Nanobody mutants against a Thalassotalea cell division inhibitor

Target, the cell division inhibitor from Thalassotalea (possibly one domain of it): MNNLTTVSTTAKRPIHWLNVKSIQEVSQASLQYVDICKRHALDKKWVLLVNPEGEAIAALNDLPHLDKSKILKVNTTKTPVSFDNIKSALCKGNCSAVVLCNPCLKQQEIAELQKYARLGKTECVVLTNNKTIH

Starting nanobody, numbered sequentially along the chain: QVQLVESGGGLVQAGGSLRLSCAASRSTVIANIMGWYRQAPGKQRELVADIFLNGRIIYADSVKGRFTIARDNAKNTAYLQMNSLKPEDTAVYYCNAVGLDNVLRILWGQGTQVTVSS

Predicted complex (target, then binder):
């Protein structure tokens, strides 16, 4: 019986593919960046940050044990990041996590992110400064 | 002011066990991440284990299967159970807390010596 039933000893990753969080100040955003980077520290994939606030990301410089070389930043000042680009980032398998800072997405597009995150095994975190989360 | 107080270090023979504790000084302040780091003489400080507020855990490969991290959020305390200790586990062990009151703050304990004799 035991030889025919294998129990994996590999650490399980949380299966919360979409996390939407309300952020009211810069230091809360910094904490979310640190939290997700540390949760993915042993993955050999990118952590993608979309439109992170510069002050918030700069705080990560004070964490000498955090591997910042796996962090990719995308800043779009003229056009919002499209849903298609976000979907591609979630599905391609190059990232272990994608963090969306105040994305310009419709509610139905936000709801769909969980599907693409699950398909690509890429955690998606949405940081918004709006208390209404839906 | 929040302070981290470590306890449980000491001298132990190879194959033995120790349990480290790290208590935050204020019971109403819960860290988003509590963890343990260690530094052996002549080496850089390295991660041993992190435990997240939601229960996720990360272990360094060198300690998987031998060490277990846990936290008690009601007591603001993290624990590191160290079993099957080896001489290469000899180090100063530091408690670390990240994120207090949902903002980025980082605290380190003073360190506790763990010595594993052959």
């Amino acid at each position: 019986m035991n030889n025919l039933t294998t129990v994996s000893t590999t650490a399980k990753r949380p299966i919360h593919w979409l996390n939407v969080k309300s952020i009211q100040e810069v230091s809360q955003a910094s904490l979310q960046y640190v939290d997700i980077c540390k949760r993915h520290a042993l993955d050999k994939k990118w952590v993608l940050l979309v439109n992170p606030e510069g002050e918030a990301i700069a705080a990560l410089n004070d964490l000498p044990h955090l591997d910042k070389s796996k962090i990719l930043k995308v800043n779009t000042t003229k056009t919002p990041v499209s849903f298609d680009n976000i979907k591609s980032a979630l599905c391609k398998g190059n990232c272990s996590a994608v963090v969306l800072c105040n994305p310009c997405l419709k509610q139905q597009e936000i709801a769909e992110l969980q599907k693409y995150a699950r398909l690509g095994k890429t955690e998606c975190v949405v940081l918004t400064n709006n208390k209404t989360i839906h | 002011q929040v302070q981290l107080v470590e306890s449980g270090g000491g001298l132990v023979q190879a194959g033995g066990s120790l349990r480290l504790s790290c208590a935050a000084s204020r019971s109403t302040v819960i860290a988003n991440i509590m963890g343990w780091y260690r530094q052996a003489p002549g080496k850089q400080r390295e991660l041993v284990a992190d435990i997240f507020l939601n229960g996720r855990i990360i272990y360094a490969d060198s300690v998987k299967g031998r060490f277990t991290i846990a936290r008690d959020n009601a007591k603001n305390t993290a624990y590191l159970q160290m079993n099957s200790l080896k001489p290469e586990d000899t180090a100063v062990y530091y408690c670390n807390a990240v994120g207090l009151d949902n903002v980025l703050r980082i605290l380190w304990g003073q360190g506790t010596q763990v010595t594993v004799s052959s």

All structures and outcomes are computed, not measured, with each mutation's effect judged from a score for the modelled interface.

1. F52V is predicted to weaken binding greatly. In the starting design, the current lead, Phe52 of CDR2 lies against Asp35, Lys38 and Arg39 on a target helix. The mutant cannot be placed reliably, perhaps because valine is too small to cover these side chains as the ring does.

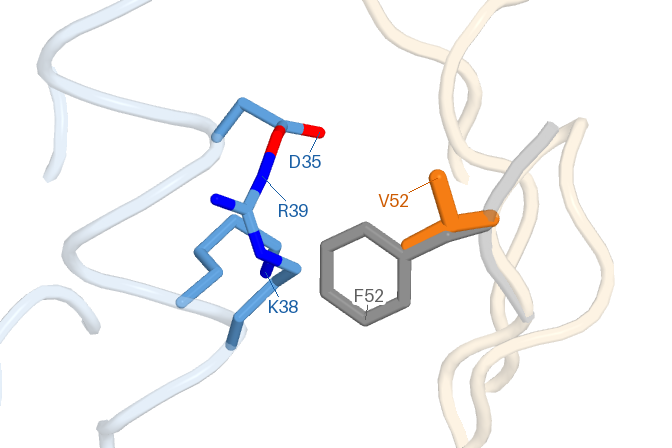
F52V overlaid on the earlier pose near target Asp35, Lys38 and Arg39, with the old side chain gray, the new one orange and target residues blue. The close-ups each come from a single predicted structure, whose polar contacts are dashed; the text goes by what most predictions agree on, which may be fewer bonds.

2. I33Q, N102Q and L104S together score far below the current lead. Ile33 in CDR1 rests on target Asp35 and Lys38. In CDR3, Asn102 only grazes the target, while Leu104 covers target Ser30, Leu31 and Val34 and hydrogen-bonds to Ser27 through its backbone. Two hydrophobic side chains turn polar, which may explain why no dependable pose emerges.

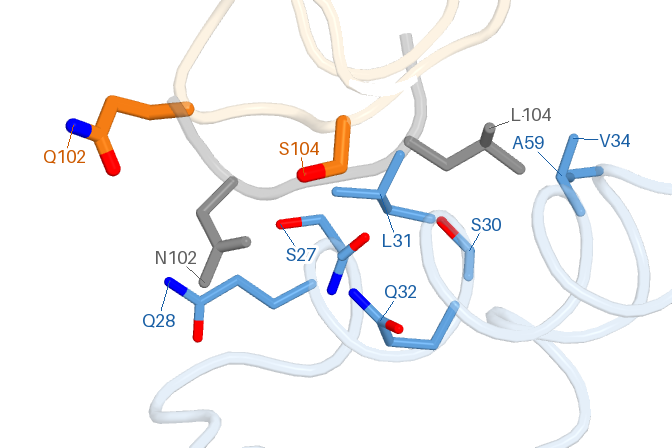
L104S and N102Q near target Ser27, Gln28, Ser30, Leu31 and Val34.

3. V103T with R105K, both in CDR3, brings a large predicted loss. Val103 touches target Ser27, and Arg105 has no stable contact. The mutant's position on the target is uncertain, and these sparse contacts do not explain why two conservative mutations cost so much.

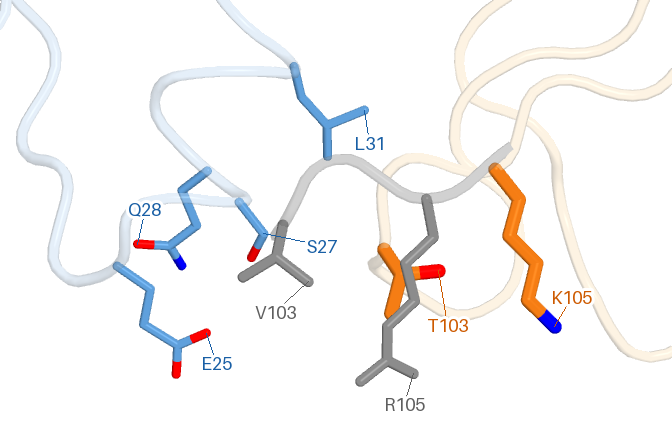
V103T and R105K near target Glu25, Ser27, Gln28 and Leu31.

4. The I33P and F52Y mutant is far inferior by the score. Both original residues lean on target Asp35 and Lys38, and the mutant finds no convincing pose. Proline could distort CDR1, or tyrosine's hydroxyl could fit poorly, but the effects cannot be separated.

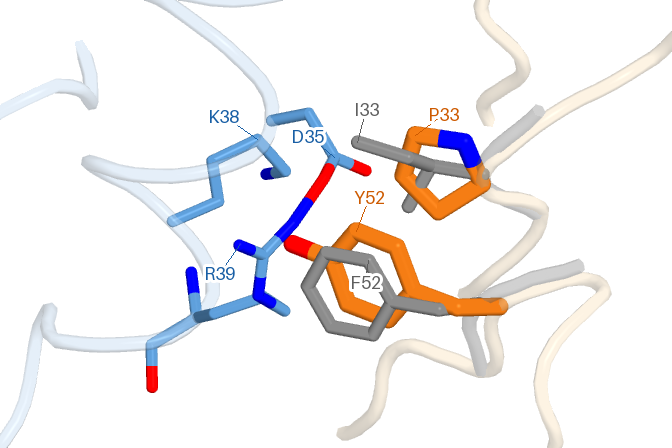
F52Y and I33P overlaid on the earlier pose near target Asp35, Lys38 and Arg39.

5. N32M plus V103N is predicted to be very damaging. Asn32 in CDR1 meets target Leu31, and Val103 meets target Ser27. Methionine might seem a natural partner for leucine, but combined with a polar residue at 103 it leaves the complex poorly defined.

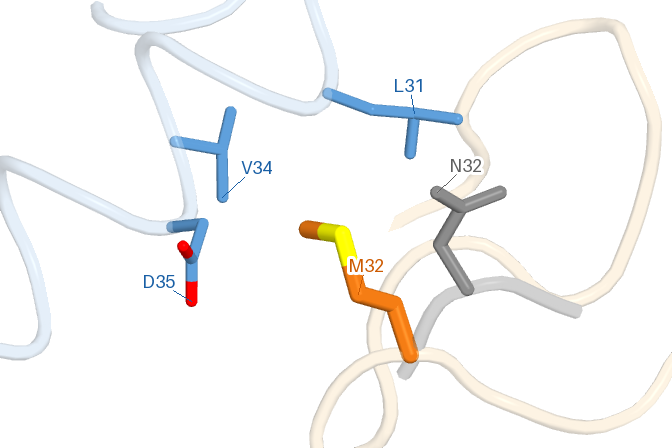
N32M near target Leu31, Val34 and Asp35.

6. I33Q alone scores far below the current lead. Without isoleucine against target Asp35 and Lys38, the model cannot settle on a pose, so this mutation could by itself account for the result of mutant 2. Although both target residues are charged, their carbon stems may favor a compact, branched, nonpolar partner.

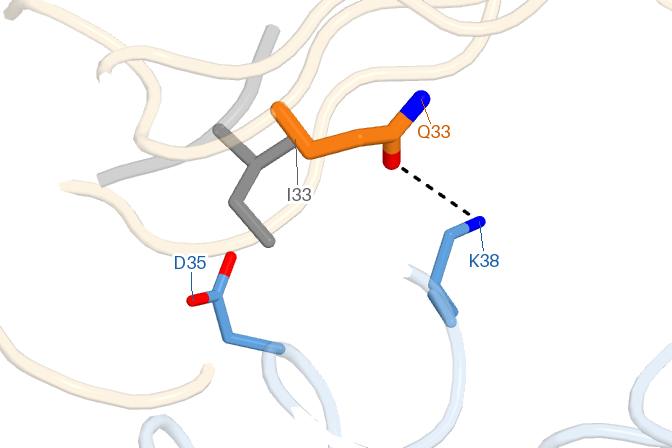
I33Q near target Asp35 and Lys38.

7. Combining I33Y, N102T and I106L gives a large predicted loss and no trustworthy pose. Ile106 in CDR3 contacts target Leu63, and Asn102 only skims the target. Given mutant 6, replacing Ile33, here with a bulky ring, is a plausible cause, though the other mutations may contribute.

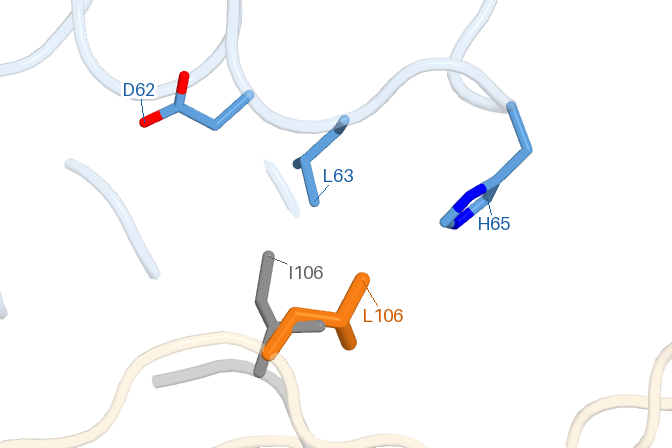
I106L overlaid on the earlier pose near target Asp62, Leu63 and His65.

8. R56K with V103T is predicted to weaken binding sharply, leaving the placement unresolved. Arg56 in CDR2 forms a salt bridge with target Glu123 but also presses against the like-charged target Arg39, and lysine keeps that positive charge. All three mutants that replace Val103 fare badly, although none changes it alone.

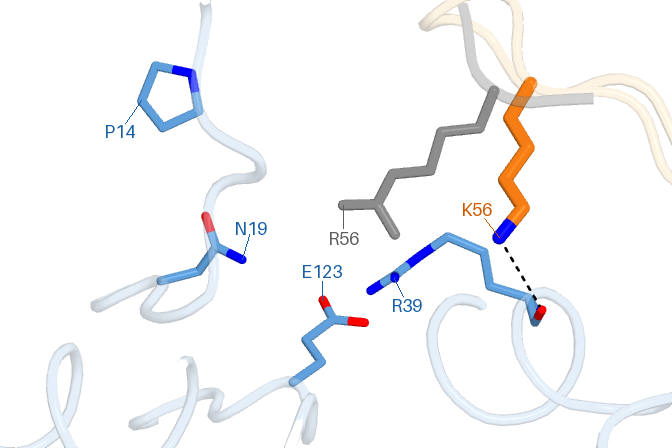
R56K near target Arg39 and Glu123.

9. V98L is far inferior by the score. Val98 in CDR3 just reaches target Leu31 and Val34, whereas leucine makes fuller contact with Val34. That added contact does not explain the loss, though the longer side chain may crowd its surroundings.

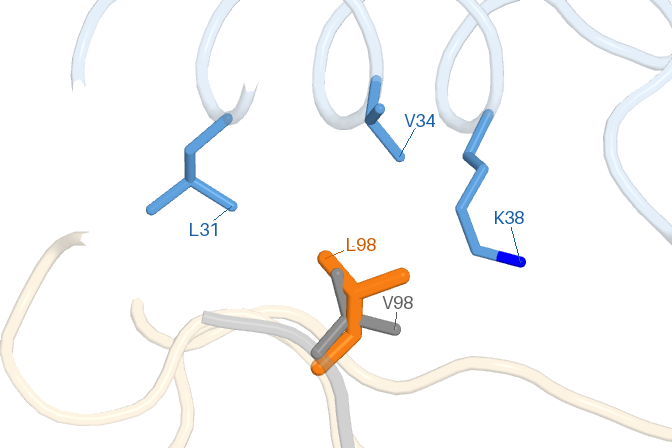
V98L near target Leu31, Val34 and Lys38.

10. R56D is predicted to strengthen binding. The salt bridge to target Glu123 goes, but aspartate forms one with target Arg39, where arginine had put two positive charges together. Turning repulsion into attraction probably explains the gain. This mutant becomes the current lead.

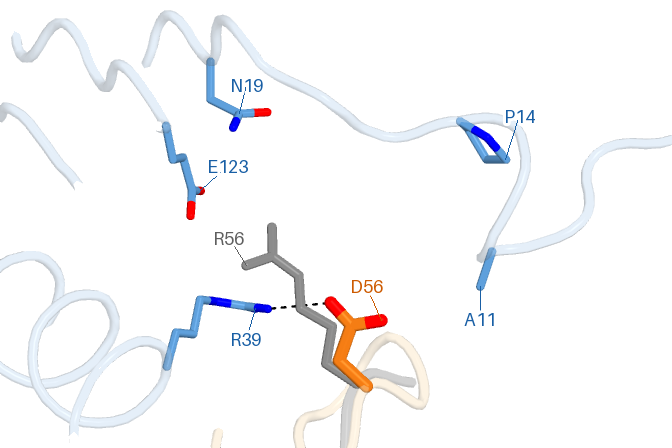
R56D near target Arg39 and Glu123.

11. F52Y with I58T scores far below the current lead, and the pose moves. Tyr52 retains only a faint contact with target Lys38, where phenylalanine also covered Asp35 and Arg39. Thr58 loses the hold that isoleucine had on target Arg39 and Leu42. Each mutation introduces a hydroxyl, suggesting that this stretch of CDR2 works better when nonpolar.

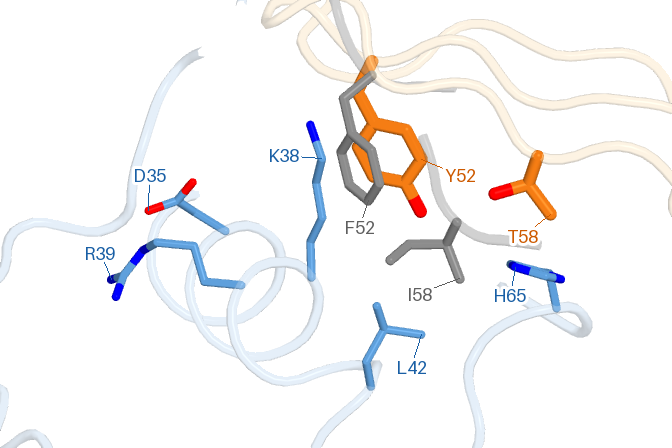
F52Y and I58T near target Asp35, Lys38, Arg39 and Leu42.

12. I33E and N102H are predicted to be highly damaging together, with no reliable pose. Glutamate could in principle pair with target Lys38, but it removes Ile33's nonpolar surface and brings a negative charge toward target Asp35. Asn102 has only marginal contacts to lose, so position 33 is the likelier cause.

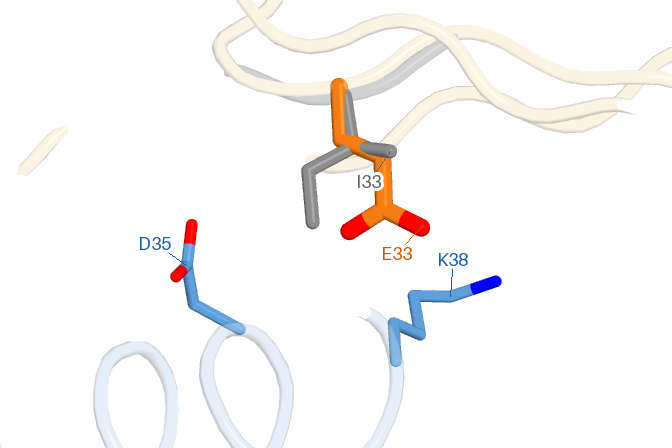
I33E overlaid on the earlier pose near target Asp35 and Lys38.

13. I33M, Y59F and L104D produce a large predicted loss and an undefined complex. Aspartate puts a charge where Leu104 covered target Leu31 and Val34, and flexible methionine replaces the branched Ile33. Tyr59 in CDR2 merely brushes target Leu42. With these changes combined, it remains unknown whether methionine alone would serve at 33.

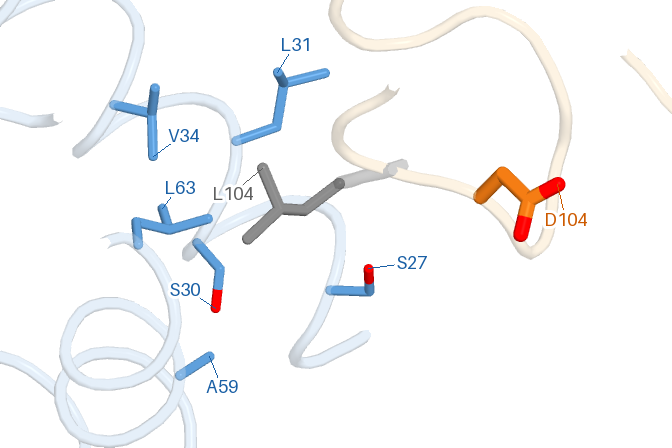
L104D overlaid on the earlier pose near target Ser27, Ser30, Leu31 and Val34.

14. The D50N, F52L and Y59F mutant, changed only in CDR2, is far inferior by the score and cannot be positioned with confidence. Asparagine lacks the charge for Asp50's salt bridge to target Lys38, while leucine removes the Phe52 ring from the same lysine. Either could matter more than altering Tyr59's light contact.

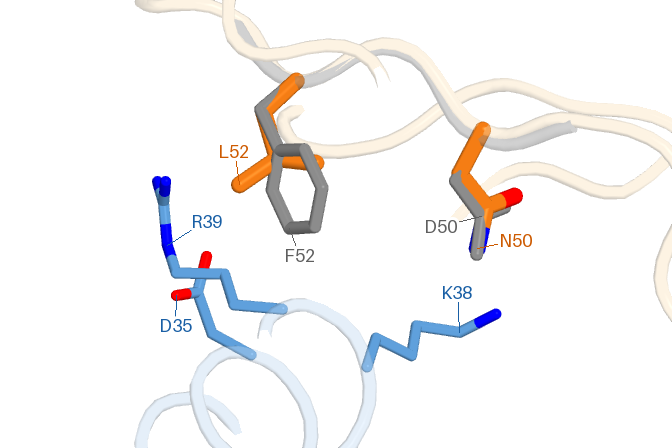
F52L and D50N overlaid on the earlier pose near target Asp35, Lys38 and Arg39.

15. N54D with I58V is predicted to be advantageous. Asn54 in CDR2 hardly reaches target Arg39, whereas aspartate forms a salt bridge with it and also contacts target Arg13. Val58 keeps isoleucine's contacts with target Arg39 and Leu42, while framework Arg45 loses touch with target His65. The extra acid is the likely benefit, though it is not tested alone. Both mutations join the current lead.

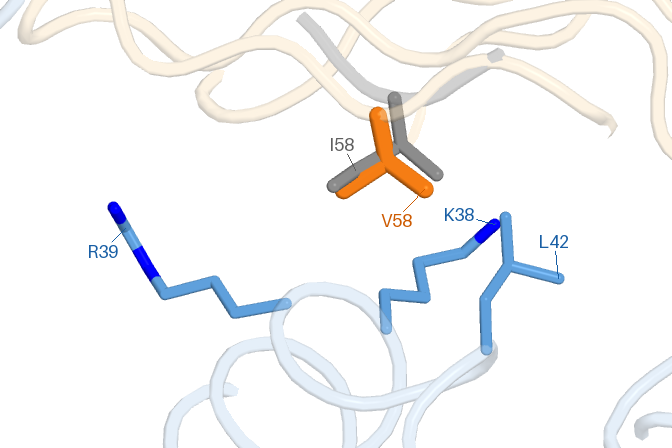
I58V near target Lys38, Arg39 and Leu42.

16. A31P in CDR1, with G99I and N102R in CDR3, yields a predicted gain. Position 31 has no steady contact before or after, position 99 loses a slight one with target Leu31, and Arg102 only grazes target Ser27. Elsewhere, binder Leu47 gains contact with target Leu42, binder Val98 closes on target Val34, and binder Asn96 hydrogen-bonds to target Lys38. Binder Leu104 gives up its backbone hydrogen bonds to target Ser27 and its contact with Val34. The effect may be indirect, through loop shape, and no single mutation can be credited. All three enter the current lead.

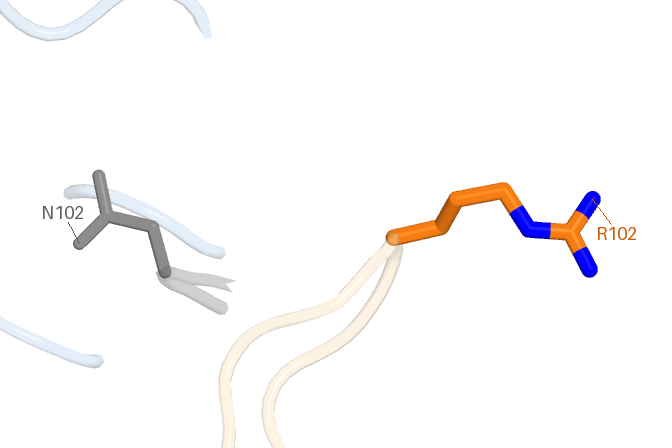
N102R with the old binder overlaid on the new pose, and no target residue near enough to draw.

17. R102Y is predicted to be tolerated, scoring about level with the current lead. Tyrosine, like arginine, only skirts target Ser27, which may be why the choice matters little. The pose shifts and binder Ile57 picks up a contact with target Val7, without a net benefit. Arg102 stays.

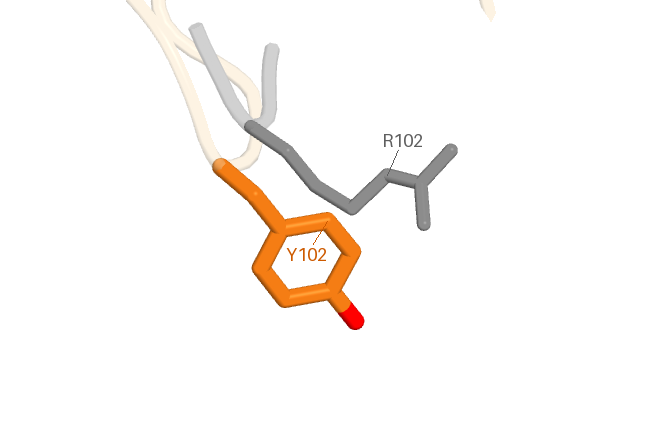
R102Y, with no target residue near enough to draw.

Mutant 16 is the best overall, carrying A31P, N54D, R56D, I58V, G99I and N102R. It scores far above the starting design, and its interface is predicted with confidence.

Final sequence: QVQLVESGGGLVQAGGSLRLSCAASRSTVIPNIMGWYRQAPGKQRELVADIFLDGDIVYADSVKGRFTIARDNAKNTAYLQMNSLKPEDTAVYYCNAVILDRVLRILWGQGTQVTVSS

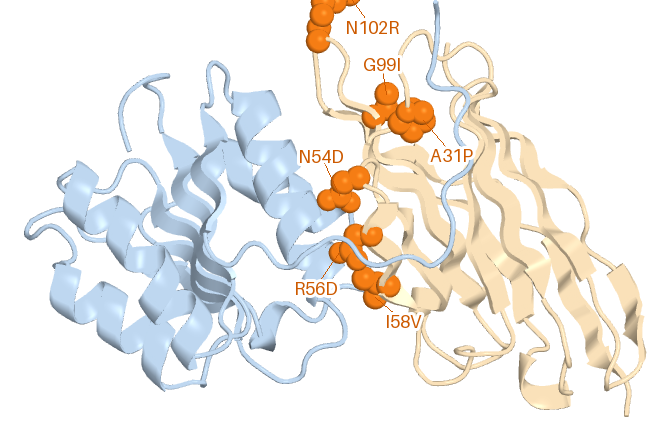
The final complex, with the target pale blue, the binder pale orange and side chains that differ from the start as orange spheres.

The predictions favor a binder that combines acidic and nonpolar side chains around the target helix bearing Asp35, Lys38 and Arg39. In the final model, binder Asp54 and Asp56 form salt bridges with target Arg13 and Arg39. Target Lys38 pairs with binder Asp50 and hydrogen-bonds to binder Tyr37 and Asn96. Binder Ile33 and Phe52 cover this part of the helix, and single mutations support keeping the branched isoleucine and the aromatic ring.

Around that center, the models favor aliphatic contacts: binder Leu47 and Val58 on target Leu42, Val98 on target Val34, Leu100 and Leu104 on target Leu31, and Ile106 on target Ala59 and Leu63. Binder position 102 accepts either arginine or tyrosine.

The predictions argue against a positive charge at binder position 56, valine at 52, glutamine at 33 and leucine at 98. Polar replacements at 58, 103 and 104, tyrosine at 52 and loss of the charge at 50 also look unfavorable, although that evidence comes only from combined mutations.